Nanobody design against ribosome-binding factor A

Target, ribosome-binding factor A from the FCB group: MNPRRTQQIANRIQMLVSEILQREISDPRLNTLVVNRVELARDGSFARVYVSSYQTDIDADDVQKVLKKASGFIRKNLAGKLDMRIVPALRFQWDNSVKEGEEILSAIRKLNAEES

Starting nanobody (VHH), numbered sequentially along the chain: QVQLVESGGGSVQAGGSLRLSCVASGDTDSLYIMGWFRQAPGKEREGVAALLPDSRTTYYADSVKGRFTVSLDNAKNTVYLQMNSLKPEDTALYYCAAKPDPSPHVLRPEEYAYWGQGTQVTVSA

The two are predicted to dock like this:
Amino acid sequence: MNPRRTQQIANRIQMLVSEILQREISDPRLNTLVVNRVELARDGSFARVYVSSYQTDIDADDVQKVLKKASGFIRKNLAGKLDMRIVPALRFQWDNSVKEGEEILSAIRKLNAEES
Amino acid sequence: QVQLVESGGGSVQAGGSLRLSCVASGDTDSLYIMGWFRQAPGKEREGVAALLPDSRTTYYADSVKGRFTVSLDNAKNTVYLQMNSLKPEDTALYYCAAKPDPSPHVLRPEEYAYWGQGTQVTVSA
Repeated sequence: MNPRRTQQIANRIQMLVSEILQREISDPRLNTLVVNRVELARDGSFARVYVSSYQTDIDADDVQKVLKKASGFIRKNLAGKLDMRIVPALRFQWDNSVKEGEEILSAIRKLNAEES
Repeated sequence: QVQLVESGGGSVQAGGSLRLSCVASGDTDSLYIMGWFRQAPGKEREGVAALLPDSRTTYYADSVKGRFTVSLDNAKNTVYLQMNSLKPEDTALYYCAAKPDPSPHVLRPEEYAYWGQGTQVTVSA
């Protein structure tokens, strides 16, 4: 899939997942999340969805566990709205980009395979 | 498959308290939300309270807020409904229910997949 199409689909997924979280989810740990960006695999097999919250007391580890449990429901809703033959699997990740320290950057370098 | 069994119902005078229990068994790891519902004679089943087992998030009908508390004992797979300051209008058959997804409308009975048999609560004036 070419880079332009990949980016167009990623932008649409960002918009649709944001809508699903806000309107189709009852869990306040999830329906207050912000979708910051989406990275779609070149073959369209999965999408990494980066999320954060403006709520200061939210537990990121708890939210990630709940997102994993809810991911099938979110993907099912996405499939009903996304105009594609194959709907990507969703991999949610807490967006630490503002709060990332040197230790996180060092660990990411060692684990470089997650981005490919 | 999930099975739900309620207990703790009974008769009490107005102003009294009762604690209902719901024991879940089977594929309980698949459950997202558990709830309590009630049905008075001649009325439709209505939502009372709901709880997300993986967190401390709870939901209450306006008519029971401040009087009822839902809680979970993960070690026993048991959801409780503590009912304080009971009123005659709380008289109903109380049901435990569960659903496997985070869809909205957590106090709507039609959203729930699994149901217990019910336990009777009677509050006399």

All structures and binding outcomes here are computed predictions, not measurements.

1. With p.Leu52Tyr, p.Asp54Val and p.Thr57Ser in CDR2, the nanobody is predicted to bind more weakly than the starting design. Originally, binder Leu52 rests on target Asp27, binder Asp54 forms a salt bridge with target Lys69, and binder Thr57 grazes target Pro28. Valine cannot keep that charge pair, but the variant has no reliable pose and no single edit can be blamed. The starting sequence remains the working design.

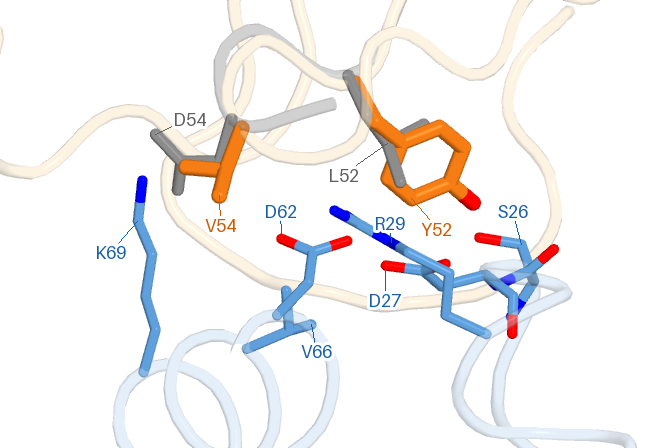
Edits p.Asp54Val and p.Leu52Tyr overlaid on the earlier pose, with old side chains gray, new ones orange, and target residues including Asp27, Arg29 and Lys69 blue. These views use one predicted model apiece and draw its polar contacts as dashes; the text counts only contacts that most of the models share.

2. The CDR3 edit p.Pro104Arg is predicted to stabilize the complex greatly, and it enters the working design. Proline only packs against target Glu24, whereas arginine also reaches target Ile25 and forms a main-chain hydrogen bond with Glu24. Unlike proline, arginine has a backbone NH to donate, which may explain the gain. Elsewhere, binder Asp54 loses its salt bridge to target Lys69.

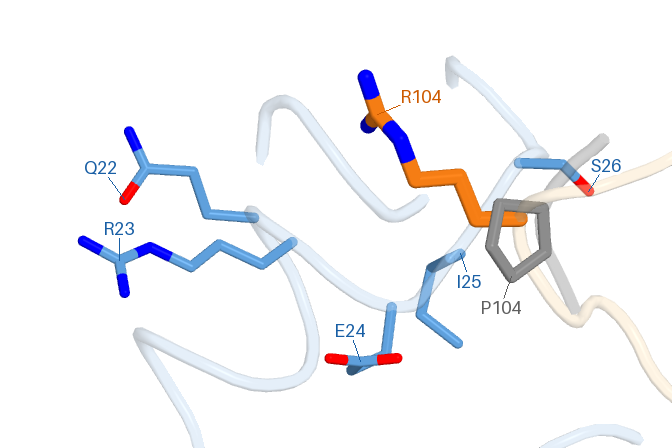
Edit p.Pro104Arg beside target Glu24 and Ile25.

3. The p.Arg104Lys variant scores about level with the working design, which keeps arginine. Lysine preserves the main-chain bond to target Glu24 and the packing on Glu24 and Ile25, and adds a hydrogen bond to the backbone of target Arg23. Either long, positive side chain appears to suit this site.

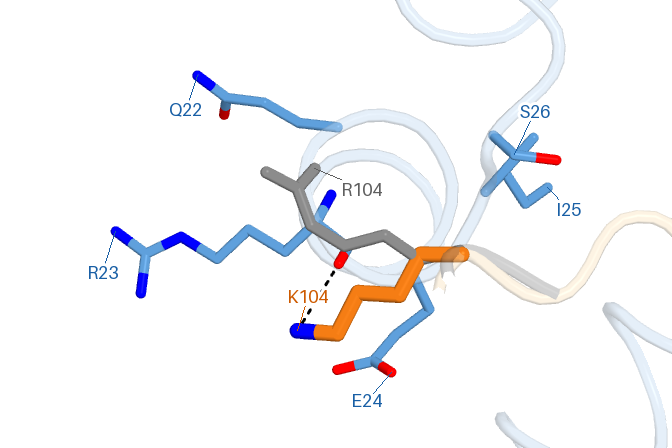
Edit p.Arg104Lys with target Arg23, Glu24 and Ile25.

4. After p.Tyr32Asn in CDR1, the modelled interface deteriorates sharply. Binder Tyr32 hydrogen-bonds to target Asp27 and lies against target Asp27, Val66 and Lys69. Asparagine is polar but probably too short to span these residues, although the variant cannot be placed with confidence.

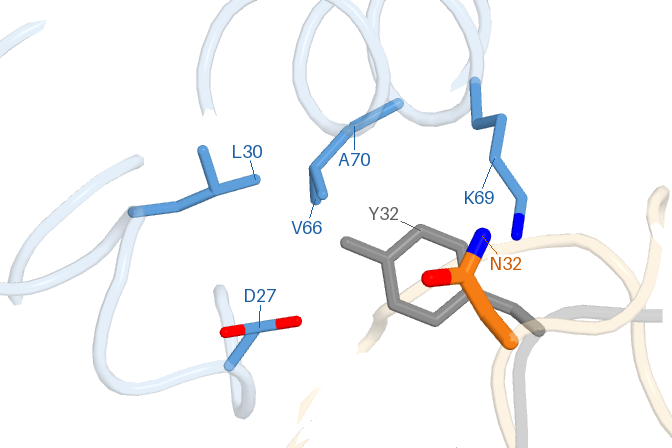
Edit p.Tyr32Asn facing target Asp27, Val66 and Lys69.

5. Together, p.Tyr32Trp and p.Asp54Ser are predicted to destabilize the complex. Tryptophan keeps the hydrogen bond to target Asp27 and packs against target Leu30, Val66, Lys69 and Ala70, while binder Pro102 loses contact with that alanine. Serine makes a hydrogen bond to target Arg29 where the working design has a salt bridge. The cost could come from the larger ring, the missing charge or both.

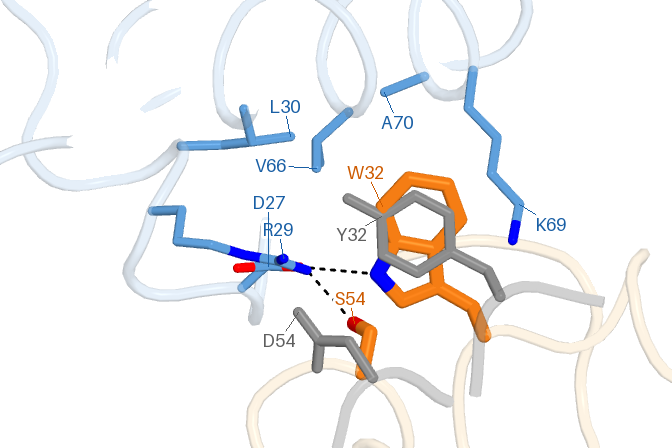
Edits p.Tyr32Trp and p.Asp54Ser among target Asp27, Arg29, Leu30 and Ala70.

6. The variant carrying p.Tyr32Arg and p.Ser103Leu scores far below the working design. It trades the ring lying on target Val66 and Lys69 for a positive charge, which that lysine may repel. It also alters binder Ser103, which touches target Phe73 and has a backbone hydrogen bond to target Ser26. No dependable pose emerges, and the two effects cannot be separated.

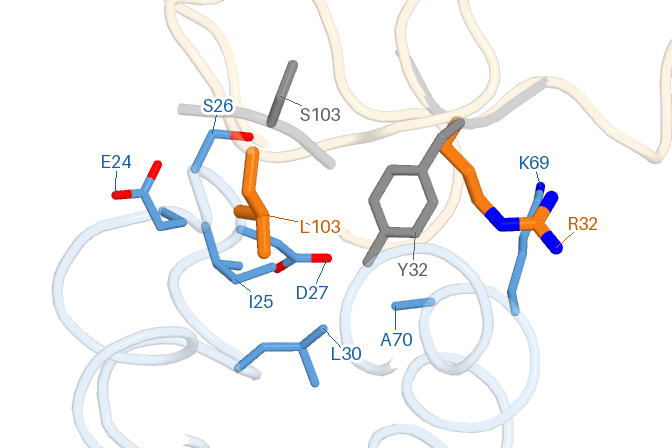
Edits p.Ser103Leu and p.Tyr32Arg overlaid on the earlier pose, near target Ser26, Asp27 and Lys69.

7. With p.Leu31Trp in CDR1, the nanobody is predicted to bind much more weakly. Binder Leu31 hydrogen-bonds to target Lys69 through its backbone, as tryptophan could in principle. That contact does not explain the loss, and the variant's placement is uncertain; the bulky ring may disturb the loop.

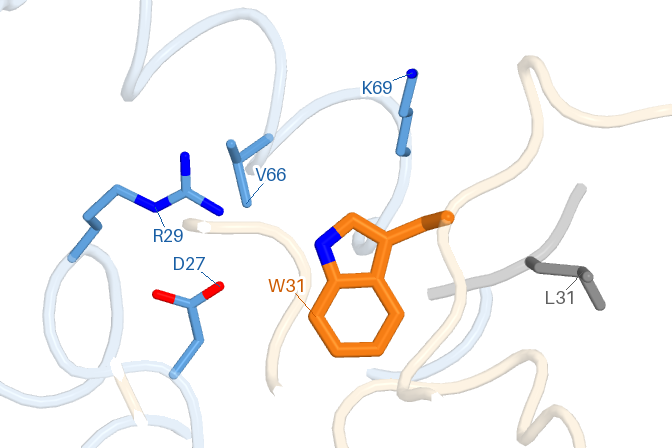
Edit p.Leu31Trp near target Val66 and Lys69.

8. Combining p.Ile33Ser in CDR1 with p.Tyr59Phe in CDR2 is predicted to destabilize the complex severely. Binder Ile33 only brushes target Ser26, while binder Tyr59 hydrogen-bonds to that serine's backbone. Phenylalanine lacks the hydroxyl for this bond, and the smaller serine may support CDR1 less well. Both explanations are tentative, since the model finds no convincing pose.

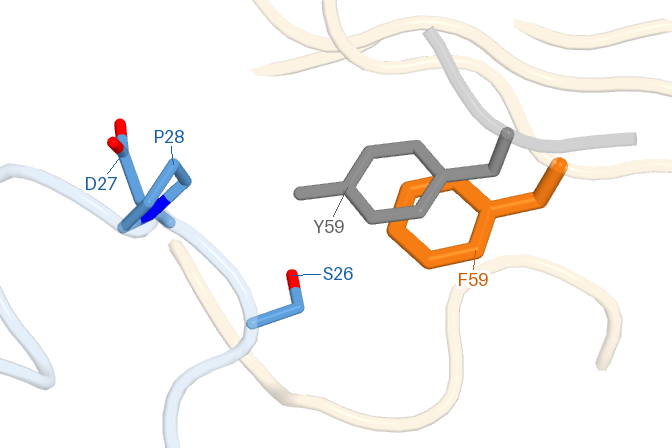
Edit p.Tyr59Phe beside target Ser26, Asp27 and Pro28.

9. The p.Arg104Gly variant scores far below the working design. Glycine retains a backbone NH but has no side chain to replace arginine's packing on target Glu24 and Ile25, and the variant does not dock reliably. An available NH thus seems insufficient, perhaps because the loop also needs packing or becomes too flexible.

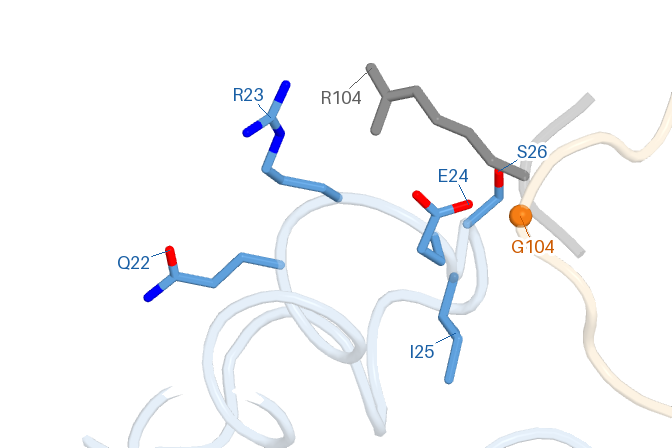
Edit p.Arg104Gly next to target Glu24 and Ile25.

10. With p.Tyr32Ala, the modelled interface deteriorates greatly. Alanine removes both the hydroxyl that bonds to target Asp27 and the ring that covers target Val66 and Lys69, leaving no trustworthy pose. As with asparagine, the result suggests that this site needs a large side chain.

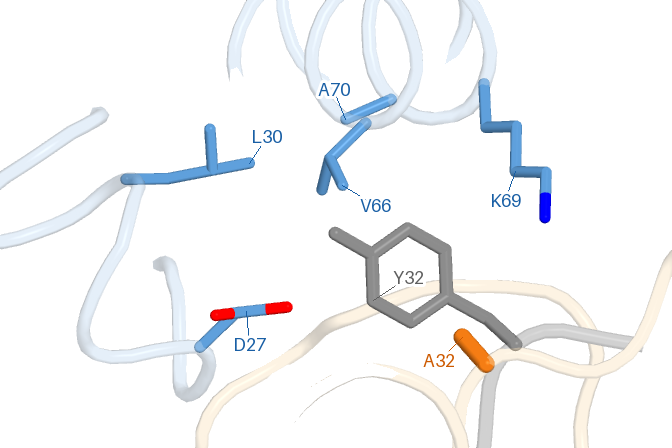
Edit p.Tyr32Ala opposite target Asp27, Val66 and Lys69.

11. The variant with p.Asp101Glu and p.Arg104Lys in CDR3 is predicted to bind more tightly and becomes the working design. Binder Glu101 still packs against target Phe73 and, being one methylene longer, reaches target Lys76 for a salt bridge. Binder Lys104 keeps the main-chain bond to target Glu24 and pairs with its charge, but leaves target Ile25. Since lysine alone is neutral in variant 3, the gain probably depends on glutamate, alone or together with lysine. Nearby, binder Ser103 takes over from Pro102 in bonding to the main chain of target Ser26 and loses touch with target Phe73. Binder Asp54 also regains its bridge to target Lys69.

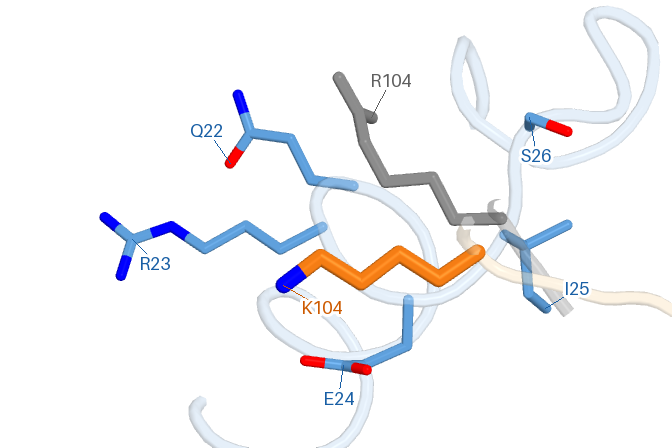
Edit p.Arg104Lys alongside target Glu24, Ile25 and Ser26.

12. The CDR2 edit p.Pro53Val is predicted to destabilize the complex strongly. Neither residue contacts the target steadily, but the neighbours shift: binder Ser55 and Thr57 come away from target Arg29 and Pro28, respectively, and binder Asp54 switches its salt bridge from target Lys69 to Arg29. Binder Pro102 regains backbone bonding to target Ser26. The rigid proline at position 53 plausibly holds CDR2 in shape.

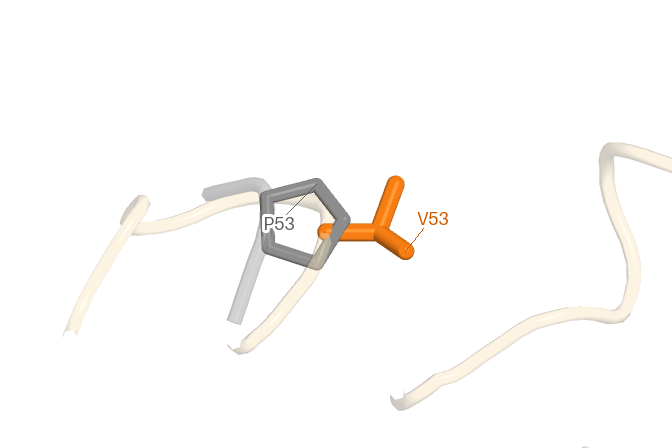
Edit p.Pro53Val, with no target residue close enough to draw.

13. On its own, p.Leu52Tyr leaves predicted binding essentially unchanged and is not kept. Tyrosine packs against target Asp27 as leucine does, and adds a hydrogen bond to its backbone. Losses nearby may offset this, as binder Thr57 leaves target Pro28 and binder Tyr59 no longer bonds to target Ser26. Binder Asp54 again exchanges target Lys69 for Arg29.

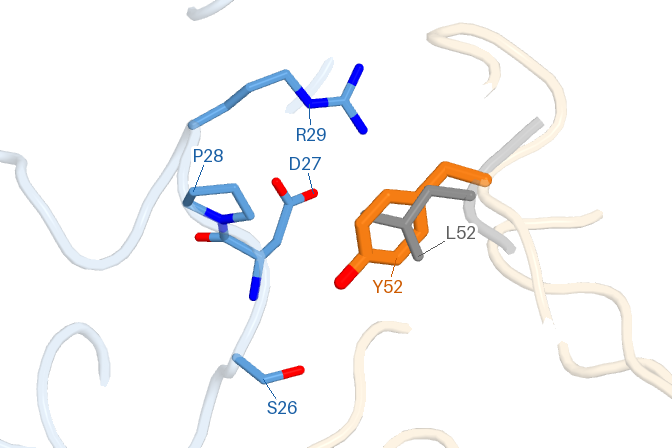
Edit p.Leu52Tyr with target Ser26, Asp27, Pro28 and Arg29.

14. A variant with p.Pro100Asp and p.Glu101Asp scores below the working design. Binder Pro100 skims target Lys69, whereas its replacement makes no lasting contact. The shorter binder Asp101 keeps target Phe73 but loses the salt bridge to target Lys76, and the contacts of binder Pro102 and Ser103 revert to their earlier pattern. This fits a preference for glutamate's reach, though removing proline may also loosen CDR3.

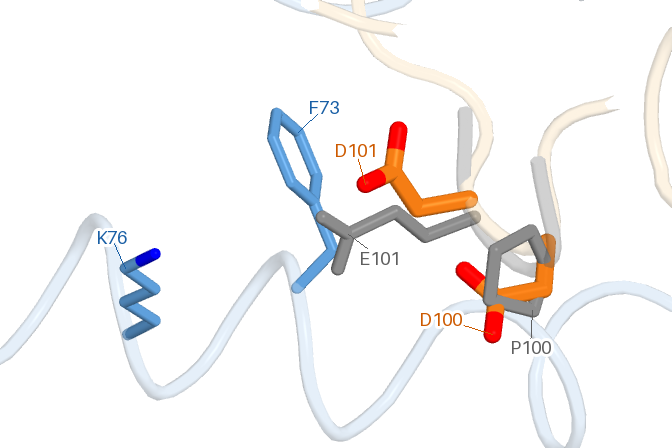
Edits p.Glu101Asp and p.Pro100Asp near target Phe73 and Lys76.

15. With p.Tyr32Ile, p.Ser55Phe and p.Glu101Tyr, the nanobody is predicted to bind far more weakly. These edits remove the hydroxyl that bonds to target Asp27, enlarge a small residue lying on target Arg29, and erase the charge paired with target Lys76. Any of them could contribute, and the pose is too uncertain to show new contacts.

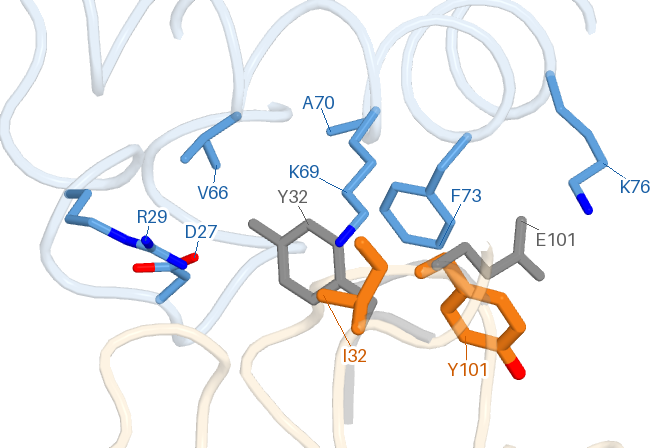
Edits p.Tyr32Ile and p.Glu101Tyr overlaid on the earlier pose, with target Asp27, Val66, Phe73 and Lys76.

16. After p.Thr57Arg and p.Pro102Asp, the modelled interface deteriorates severely. In the working design, binder Pro102 sits in a nonpolar patch formed by target Ile25, Ala70 and Phe73, where burying a carboxylate would probably be costly. Binder Thr57 rests on target Pro28, so arginine there could meet repulsion from target Arg29. The variant has no settled pose to distinguish these possibilities.

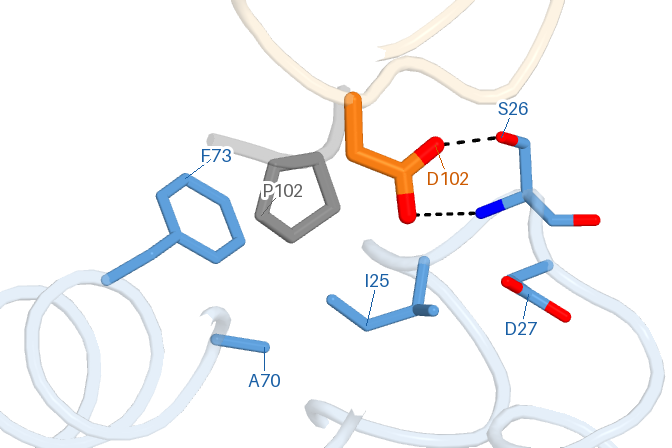
Edit p.Pro102Asp among target Ile25, Ala70 and Phe73.

17. The variant combining p.Leu52Tyr, p.Thr57Tyr and p.Ser103Ile scores above the working design and replaces it. Binder Tyr52 keeps leucine's packing on target Asp27 and adds hydrogen bonds to that residue's backbone and to target Ser26. Binder Tyr57 extends threonine's contact with target Pro28 to Arg29, while binder Ile103 retains serine's backbone bonds to target Ser26. In exchange, binder Asp54 loses its bridge to target Lys69, binder Ser55 its packing on target Arg29, and binder Tyr59 its bond to target Ser26. Broader aromatic coverage of this target segment may explain the gain, but Tyr52 alone is neutral in variant 13, so the credit belongs to the combination.

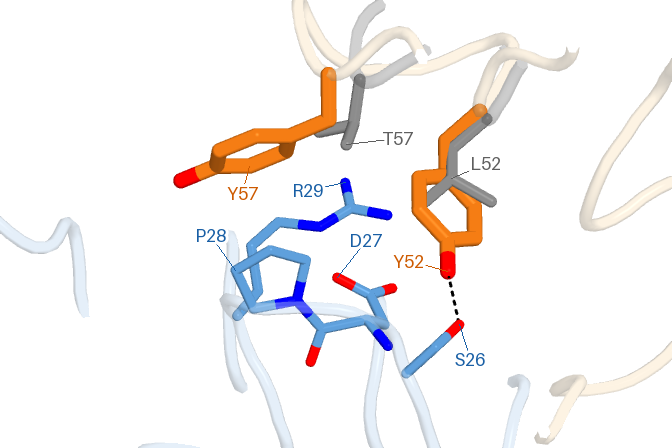
Edits p.Leu52Tyr and p.Thr57Tyr along target Ser26, Asp27, Pro28 and Arg29.

Variant 17 is the best design overall, differing from the start by p.Leu52Tyr, p.Thr57Tyr, p.Asp101Glu, p.Ser103Ile and p.Pro104Lys. It is predicted to bind far more tightly than the starting nanobody, with moderate confidence in the modelled interface.

Final sequence: QVQLVESGGGSVQAGGSLRLSCVASGDTDSLYIMGWFRQAPGKEREGVAALYPDSRYTYYADSVKGRFTVSLDNAKNTVYLQMNSLKPEDTALYYCAAKPEPIKHVLRPEEYAYWGQGTQVTVSA

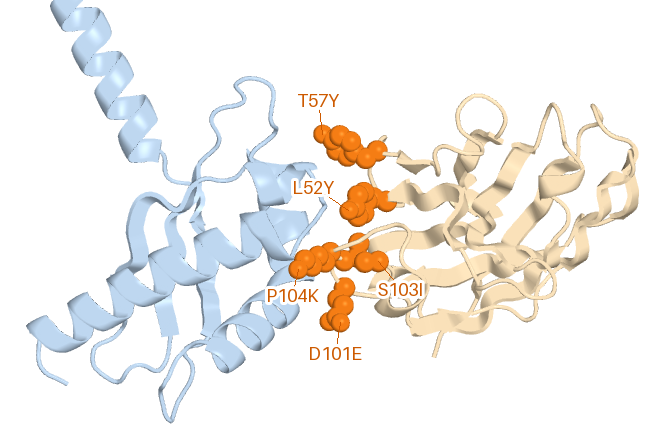
The final complex, with the target pale blue, the binder pale orange and side chains that differ from the start as orange spheres.

The predictions favor a binder that follows the target from Glu24 to Arg29 while covering the helical face bearing Val66, Lys69, Ala70, Phe73 and Lys76. Binder Tyr32 links these surfaces with its ring and hydroxyl, and every variant replacing it scores lower. In CDR3, the preferred residues are glutamate at 101 to reach target Lys76, proline at 102 against the nonpolar patch, and lysine or arginine at 104 beside target Glu24. Binder position 103 bonds to target Ser26 through its backbone and accommodates serine or isoleucine. In CDR2, tyrosines at 52 and 57 are favored in combination with binder Ile103, and aspartate at 54 pairs with target Arg29 or Lys69.

The predictions disfavor small side chains at binder position 32, tryptophan at 31, glycine or proline at 104, and valine in place of Pro53, even though that proline makes no steady target contact. Evidence from combined edits argues, less directly, against removing the charge at binder position 54 or introducing one at 102.